# Substitutions in a minibinder against a multi-ubiquitin domain-containing protein

The target was a multi-ubiquitin domain-containing protein, or possibly one domain of it, from an unclassified member of the Nitrososphaerota.

Target sequence: MSKEHDIDTEKQNTKDEKNHFEIFVGDIKEEWSQSQVLASDIIKKAGTEDVTTVILEALDHRNGKAVAEFKPNEMVDLTLRDRKFFRITPGGGGFS

Its binding site combined a largely nonpolar strand surface (V54, I88, T89 and P90) with the charged strand residues E57 and R87. Loops supplied G26, D27, T48, R62, N63 and K65. The binder was a helical miniprotein of 80 residues.

Starting binder sequence: SMSEKEIRKMALELYYAYKNGGNNEKFKVAERYKKILGIKSKEDERILYDIASDVRYYEKKYKGNLEKAVEQVIKELKAQ

Predicted starting complex, target first:
């Protein structure tokens, strides 16, 4: 029996693996397949449907200091440093 | 400063507010405790915002044992 690794162990025919992001919003794990994600989408997936009263903070570590803040209408670049842990905090003061 | 009993009560209020009413209800309870405790810094406010999610995190880690989860959160708060 010839022992060798199969030639194609991954069936992906694109670079989908580079757009595979695991993040944590408080205790909620989220998986994203895109590098640019609207903050309101992250907030809603974490269970907060009404985004008008909150902001999203990116943290330097779990329960750490905020290194960036995002209003619901702002884009989050998940390829940047310190984009693994997030917190939802009061803010935004209503719409627009 | 708060006694351990008062910290436990606060942690449970935040947890149930979050469980039953999401972030909106959690923030209402946190605002009450911010005033009671005289919290003025944004860093200390964020400690209050993290309590409920930490209780829920440890509850899952401890296979649904809420009492153990709350005790762990109390331990961490006292270590700060």
């Amino acid at each position: 029996m010839s022992k060798e690794h199969d030639i194609d162990t991954e069936k992906q025919n694109t670079k989908d693996e580079k757009n595979h992001f695991e993040i944590f919003v408080g205790d909620i794990k989220e998986e994203w397949s895109q590098s640019q994600v609207l903050a309101s989408d992250i907030i809603k997936k974490a269970g907060t449907e009404d985004v008008t009263t909150v902001i999203l903070e990116a943290l330097d570590h779990r329960n750490g200091k905020a290194v960036a803040e995002f209003k619901p209408n702002e884009m989050v670049d998940l390829t940047l440093r310190d984009r693994k842990f997030f917190r939802i905090t009061p803010g935004g003061g209503g719409f627009s | 400063s708060m006694s351990e009993k008062e910290i436990r009560k606060m942690a449970l209020e935040l947890y149930y507010a979050y469980k039953n009413g999401g972030n909106n209800e959690k923030f209402k309870v946190a605002e009450r405790y911010k005033k009671i405790l005289g919290i003025k810094s944004k860093e200390d406010e964020r400690i209050l915002y993290d309590i409920a999610s930490d209780v829920r995190y440890y509850e899952k880690k401890y296979k649904g044992n809420l009492e153990k989860a709350v005790e762990q959160v109390i331990k961490e708060l006292k270590a700060q």

The binder met the target through N23 and F27 on helix 2 and one face of helix 3, running from R46 to K60. Each mutant was made from the best design up to that point, called the working design, and compared with it. Nothing was measured in a laboratory: all structures and outcomes were computed predictions.

## R46L, Y49L, Y57L and K60E

The takeaway for R46L, Y49L, Y57L and K60E was that predicted binding deteriorated sharply. On helix 3, R46 had formed a salt bridge with target E57, and K60 with target D27. Binder Y49 had rested against target T89 and P90, and Y57 against target R62.

The mutant could not be placed reliably on the target, so its new contacts were unknown. Losing the salt bridges and putting a negative charge near target D27 probably contributed, and the starting design was kept.

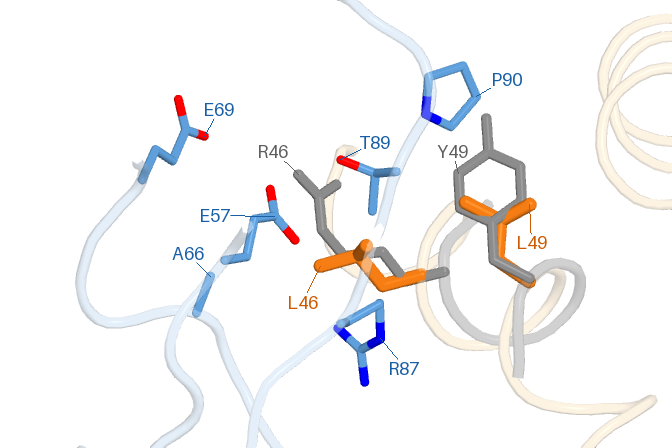
R46L and Y49L are shown with target E57, R87, T89 and P90, with old side chains in gray, new ones in orange and target residues in blue. Only one of the repeated predictions is pictured each time, with dashes for its possible hydrogen bonds; the text counts only contacts that most of the models share.

## D50R and S53D

Due to D50R and S53D, the modelled interaction was severely undermined. In the middle of helix 3, D50 had paired with target R87 and touched N63, while the small S53 had fitted against target G26 and D27. No dependable binding geometry emerged. Repulsion was a reasonable inference, since arginine would have faced target R87 and aspartate would have faced target D27.

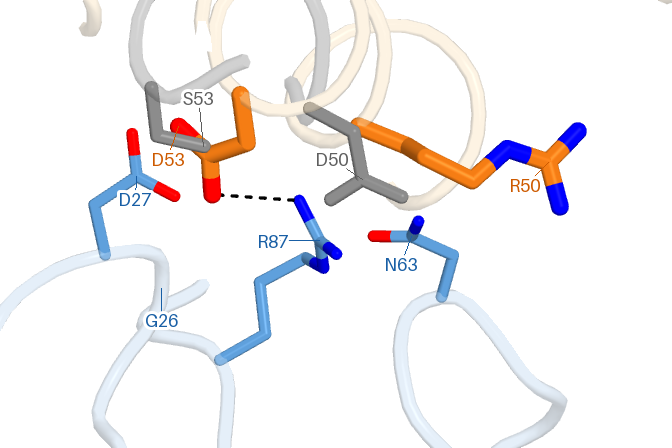
D50R and S53D are shown with target G26, D27, N63 and R87.

## N23L, Y49F, D50E and R56I

The N23L, Y49F, D50E and R56I mutant was expected to bind far less tightly than the working design. Its position on the target was uncertain, but leucine could not reproduce the hydrogen bond from N23 to target T48, nor isoleucine the salt bridge from R56 to target D27. The milder changes removed a hydroxyl near target T89 and P90 and lengthened the acid facing target R87. Their effects could not be separated from the others.

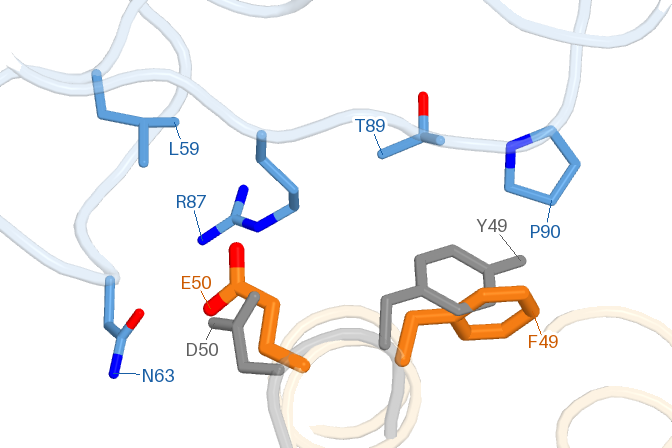
D50E and Y49F are overlaid on the working design's pose, with target N63, R87, T89 and P90.

## R46Y and Y57T

For R46Y and Y57T, the upshot was a steep fall in predicted binding. Binder R46 had bridged to target E57 while lying against target R87, despite their shared positive charge. Tyrosine offered bulk without that charge, and threonine at 57 lacked the broad ring that had met target R62. Either loss might have mattered, but there was no trustworthy complex to inspect.

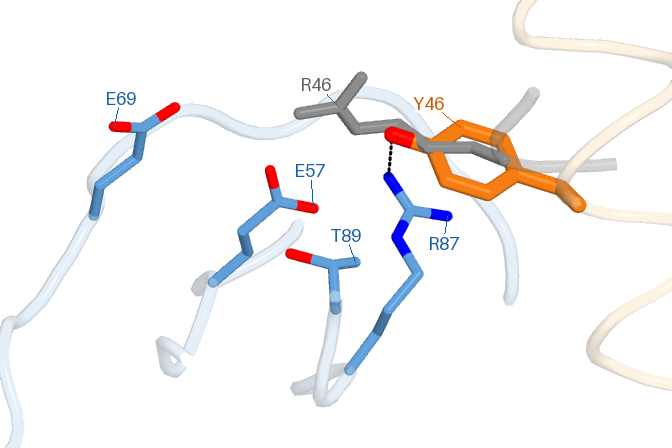
R46Y is shown with target E57, E69, R87 and T89.

## N23E, R46A, D54P and Y57R

With N23E, R46A, D54P and Y57R, the computed interaction was greatly weakened. Binder D54 had made a salt bridge to target R62 and a hydrogen bond to target N63. Proline could supply neither and tends to disrupt helices. The other substitutions put an acid beside target T48, removed the partner of target E57 and set a positive charge near target R62. All were plausible costs, though the mutant's contacts remained unresolved.

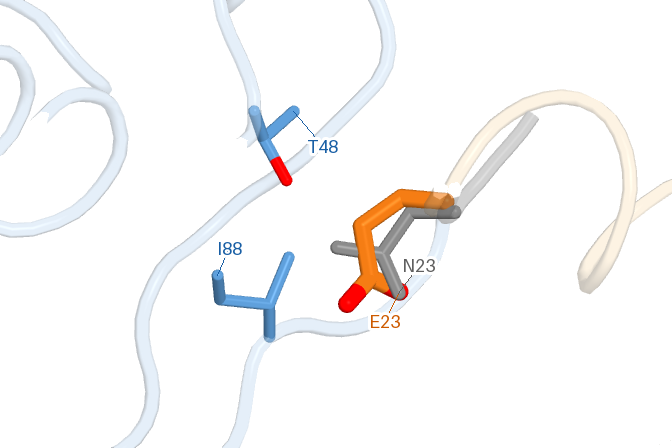
N23E is overlaid on the working design's pose, with target T48 and I88.

## E6D, D54Y, R56F and Y57Q

The mutant carrying E6D, D54Y, R56F and Y57Q was predicted to hold the target much more loosely than the working design. Binder E6, on helix 1, had no consistent target contact, so suspicion fell on helix 3. There, aromatic rings replaced the charged partners of target R62 and D27, and glutamine replaced the ring lying against R62. No convincing new arrangement was found.

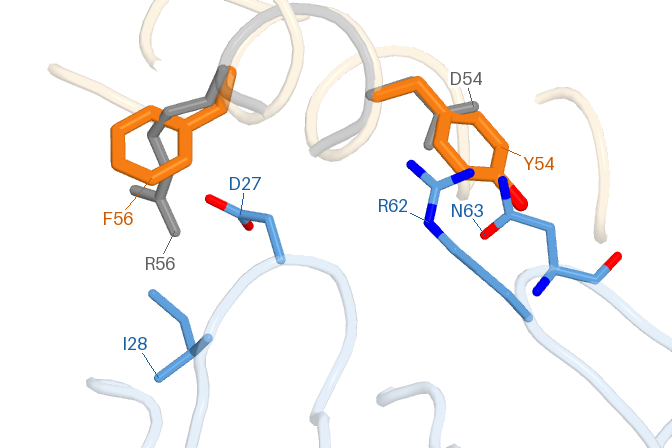
R56F and D54Y are overlaid on the working design's pose, with target D27, I28, R62 and N63.

## Y57F and K60I

The result for Y57F and K60I was that predicted binding worsened greatly. Phenylalanine retained the ring that had touched target R62 and lost only a hydroxyl, whereas isoleucine removed a charge that had paired with target D27. The lost salt bridge was the more obvious explanation, but without a reliable structure or separate mutants, a role for the hydroxyl could not be excluded.

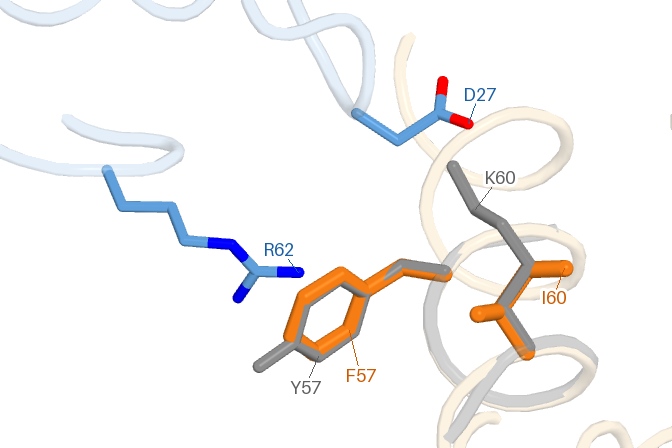
Y57F and K60I are overlaid on the working design's pose, with target D27 and R62.

## F27L and R46Q

Owing to F27L and R46Q, the modelled interaction was badly undermined. On helix 2, F27 had covered the target patch of V54, I88, T89 and P90. The smaller leucine may have covered it less fully, and neutral glutamine at 46 could not form a salt bridge with target E57. Both explanations were inferences, as the mutant had no well-defined placement.

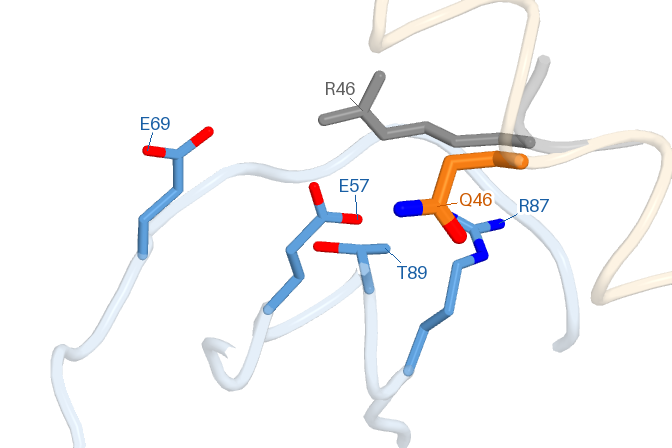
R46Q is overlaid on the working design's pose, with target E57, E69, R87 and T89.

## N23Q and N24L

The N23Q and N24L mutant was expected to bind more tightly than the working design. On helix 2, N23 had hydrogen-bonded to target T48. Glutamine, longer by one methylene group, instead lay against target T48 and I88, apparently extending the binder's coverage of the patch under F27.

Binder position 24 made no lasting target contact before or after. Both new residues generally favor helices more than asparagine does, so a steadier helix 2 was another possible cause. Neither substitution was tested alone, and both entered the working design.

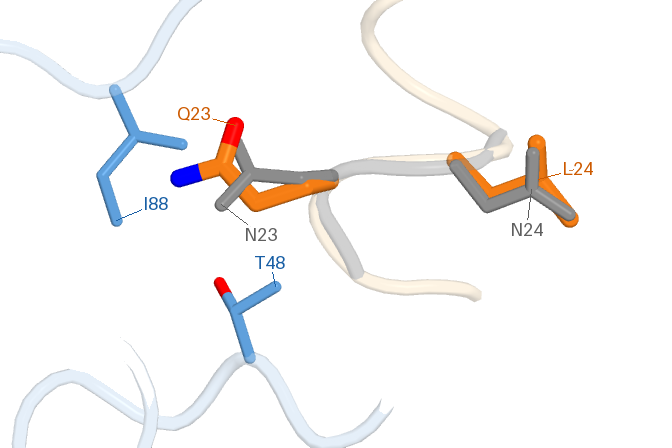
N23Q and N24L are shown with target T48 and I88.

## F27Y, R46Q, S53A and D54E

The takeaway for F27Y, R46Q, S53A and D54E was a large loss of predicted binding. Tyrosine brought a hydroxyl to the target's nonpolar patch, where burying it could have been costly. Binder R46, which now also touched target T89, again lost the charge that paired with target E57. Alanine removed a hydroxyl beside target G26 and D27, and glutamate lengthened the side chain facing target R62 and N63. The complex was too uncertain to distinguish these effects.

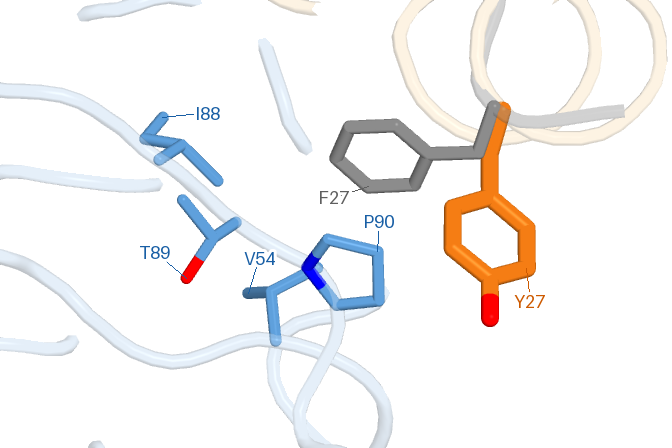
F27Y is overlaid on the working design's pose, with target V54, I88, T89 and P90.

## R46F and K60L

Due to R46F and K60L, the computed interaction was strongly weakened. The original residues had formed salt bridges toward opposite ends of helix 3, with target E57 and D27 respectively. With both made hydrophobic, no clear binding mode remained. This suggested that nonpolar bulk was a poor replacement for charge opposite the target's acids.

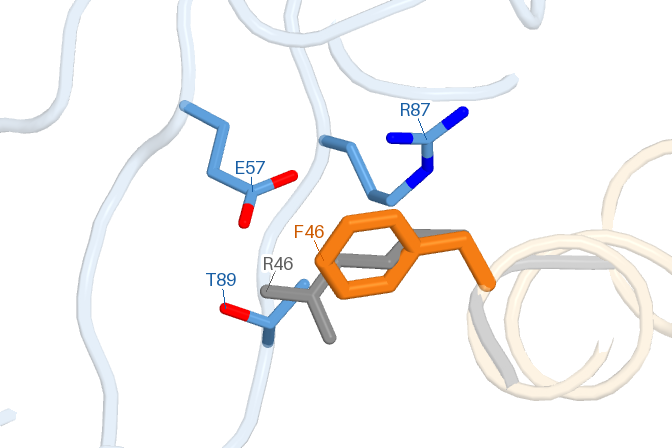
R46F is overlaid on the working design's pose, with target E57, R87 and T89.

## F27L, Y49E, D50I and K60R

The F27L, Y49E, D50I and K60R mutant was predicted to bind much less tightly than the working design. It lost the rings that had met target T89 and P90, along with the acid paired with target R87, and could not be positioned with confidence. Arginine at 60 preserved the positive charge facing target D27, but its suitability could not be judged amid the other changes.

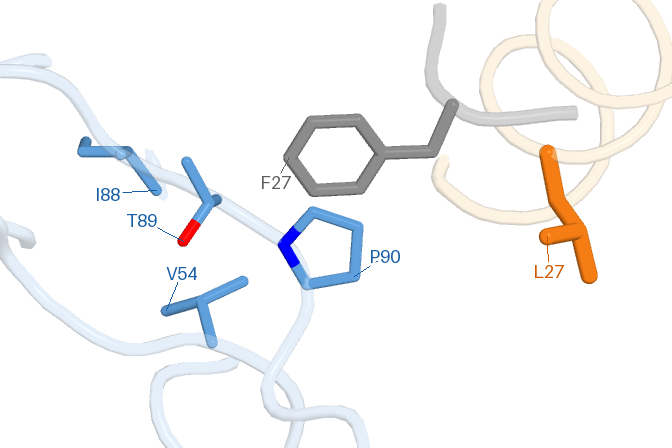
F27L is overlaid on the working design's pose, with target V54, I88, T89 and P90.

## F27M and Y57E

For F27M and Y57E, the verdict was that predicted binding fell sharply. Methionine kept position 27 hydrophobic for target V54 and I88, and glutamate at binder position 57 could in principle have paired with target R62. No credible complex supported either contact. The flat shape of one or both original rings may have mattered more than a simple match of hydrophobicity or charge.

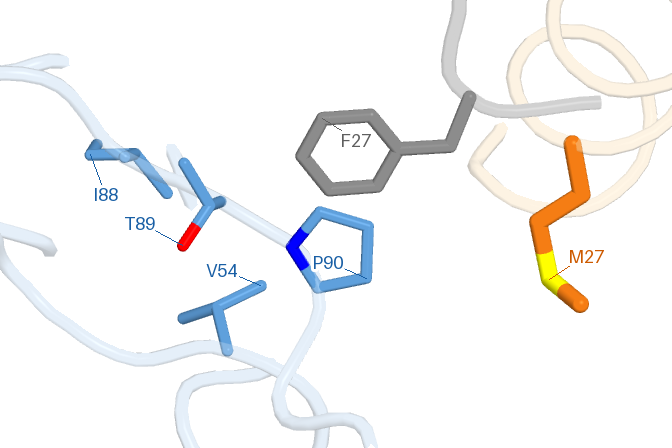
F27M is overlaid on the working design's pose, with target V54, I88, T89 and P90.

## E31A, D54N, Y62F and I74V

With E31A, D54N, Y62F and I74V, the modelled interaction was reinforced. Binder N54 exchanged the aspartate's salt bridge with target R62 for a hydrogen bond and still hydrogen-bonded to target N63. Asparagine is nearly the same size as aspartate, so fit and polarity seemed to matter more here than charge. Binder K60 also gained a hydrogen bond to the backbone of target D27.

Binder positions 31, 62 and 74, on helices 2, 3 and 4, had no persistent target contacts in either design. They could have acted indirectly, so D54N could not take sole credit. All four substitutions joined the working design.

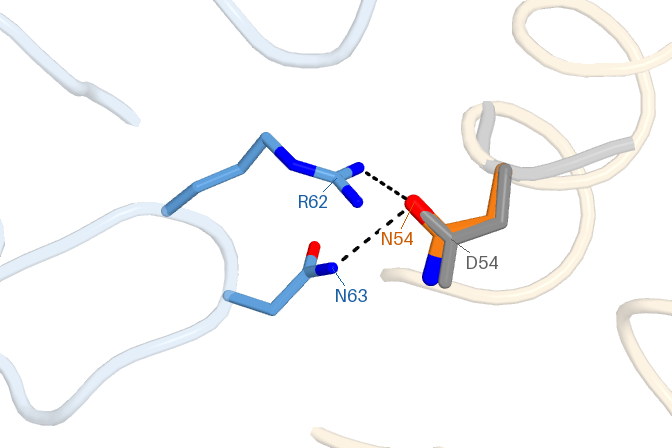
D54N is shown with target R62 and N63.

## D50G and R56L

The D50G and R56L mutant was expected to bind far more weakly than the working design. Binder D50 had paired with target R87, and R56 with target D27. Neither replacement could make a salt bridge, and glycine may also have loosened helix 3. The prediction did not settle on a bound arrangement.

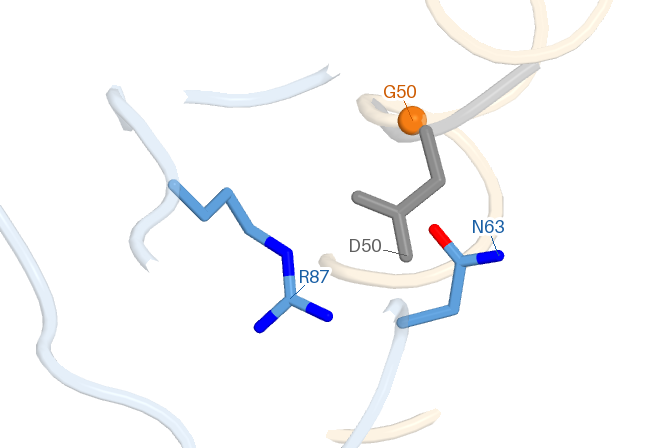
D50G is overlaid on the working design's pose, with target N63 and R87.

## Q23K, F27M, D50I and S53H

The upshot of Q23K, F27M, D50I and S53H was that predicted binding deteriorated severely. Lysine introduced charge where glutamine had met target T48 and I88, methionine replaced the ring on the nonpolar patch, and isoleucine removed the acid facing target R87. Histidine may also have crowded target G26 and D27, where serine had fitted, although the placement was too doubtful to establish a clash.

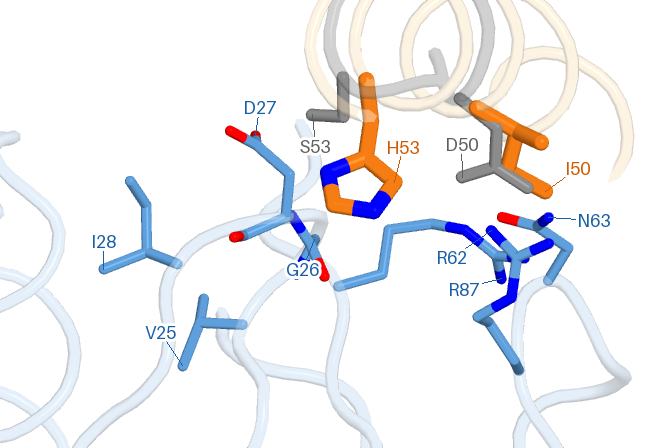
S53H and D50I are overlaid on the working design's pose, with target G26, D27, N63 and R87.

## E43N and Y57K

Because of E43N and Y57K, the computed interaction was heavily undermined. In the working design, E43 on helix 3 had touched target K65, and Y57 had rested against target R62. The mutant's contacts could not be assigned, but removing an acid and adding a base plausibly made the helix less suited to this positively charged target loop.

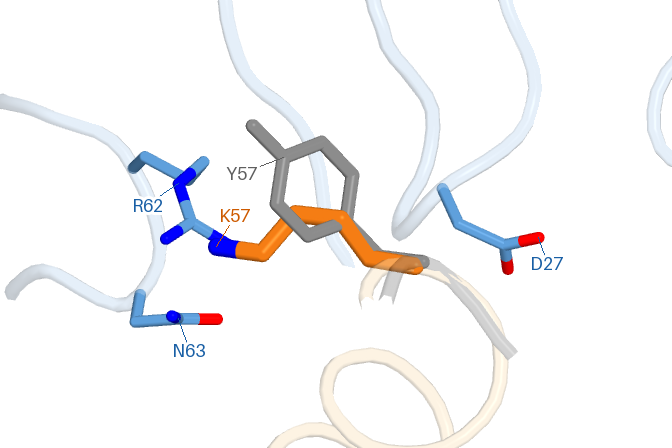
Y57K is overlaid on the working design's pose, with target D27, R62 and N63.

## The final design and the target's preferences

The best design in the predictions carried N23Q, N24L, E31A, D54N, Y62F and I74V. Its interface was modelled with confidence, and it was expected to bind better than the starting design.

Final binder sequence: SMSEKEIRKMALELYYAYKNGGQLEKFKVAARYKKILGIKSKEDERILYDIASNVRYYEKKFKGNLEKAVEQVVKELKAQ

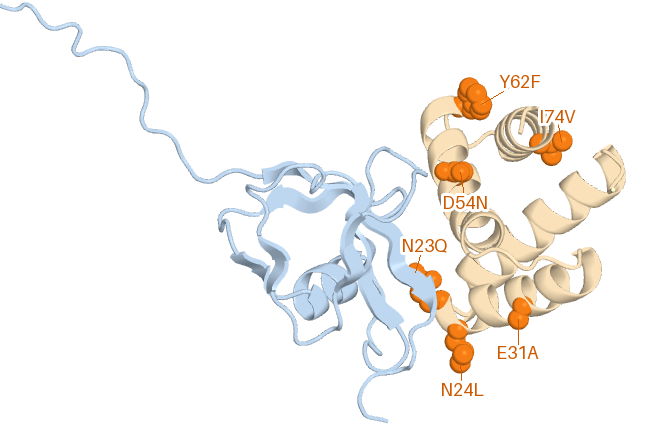
The whole final complex is shown with the target in pale blue, the binder in pale orange and side chains that differ from the start as orange spheres.

Every mutant combined substitutions, so preferences at single positions remained inferences. The predictions favored aromatic F27 over target V54, I88, T89 and P90, supported by Y49 on target T89 and P90 and by neutral Q23 against target T48 and I88. Along helix 3 they favored matched charges: R46 opposite target E57, D50 opposite target R87, and R56 and K60 opposite target D27. The target's loops were best served by small, polar S53 beside target G26 and D27, compact, hydrogen-bonding N54 at target R62 and N63, tyrosine at 57 against target R62, and E43 near target K65.

The predictions disfavored combinations that removed or reversed the charges at binder positions 46, 50, 56 and 60, altered the interface aromatics, enlarged positions 53 or 54, or put proline or glycine into helix 3. They favored keeping that pattern of rings and charges while making modest adjustments to the polar contacts around it.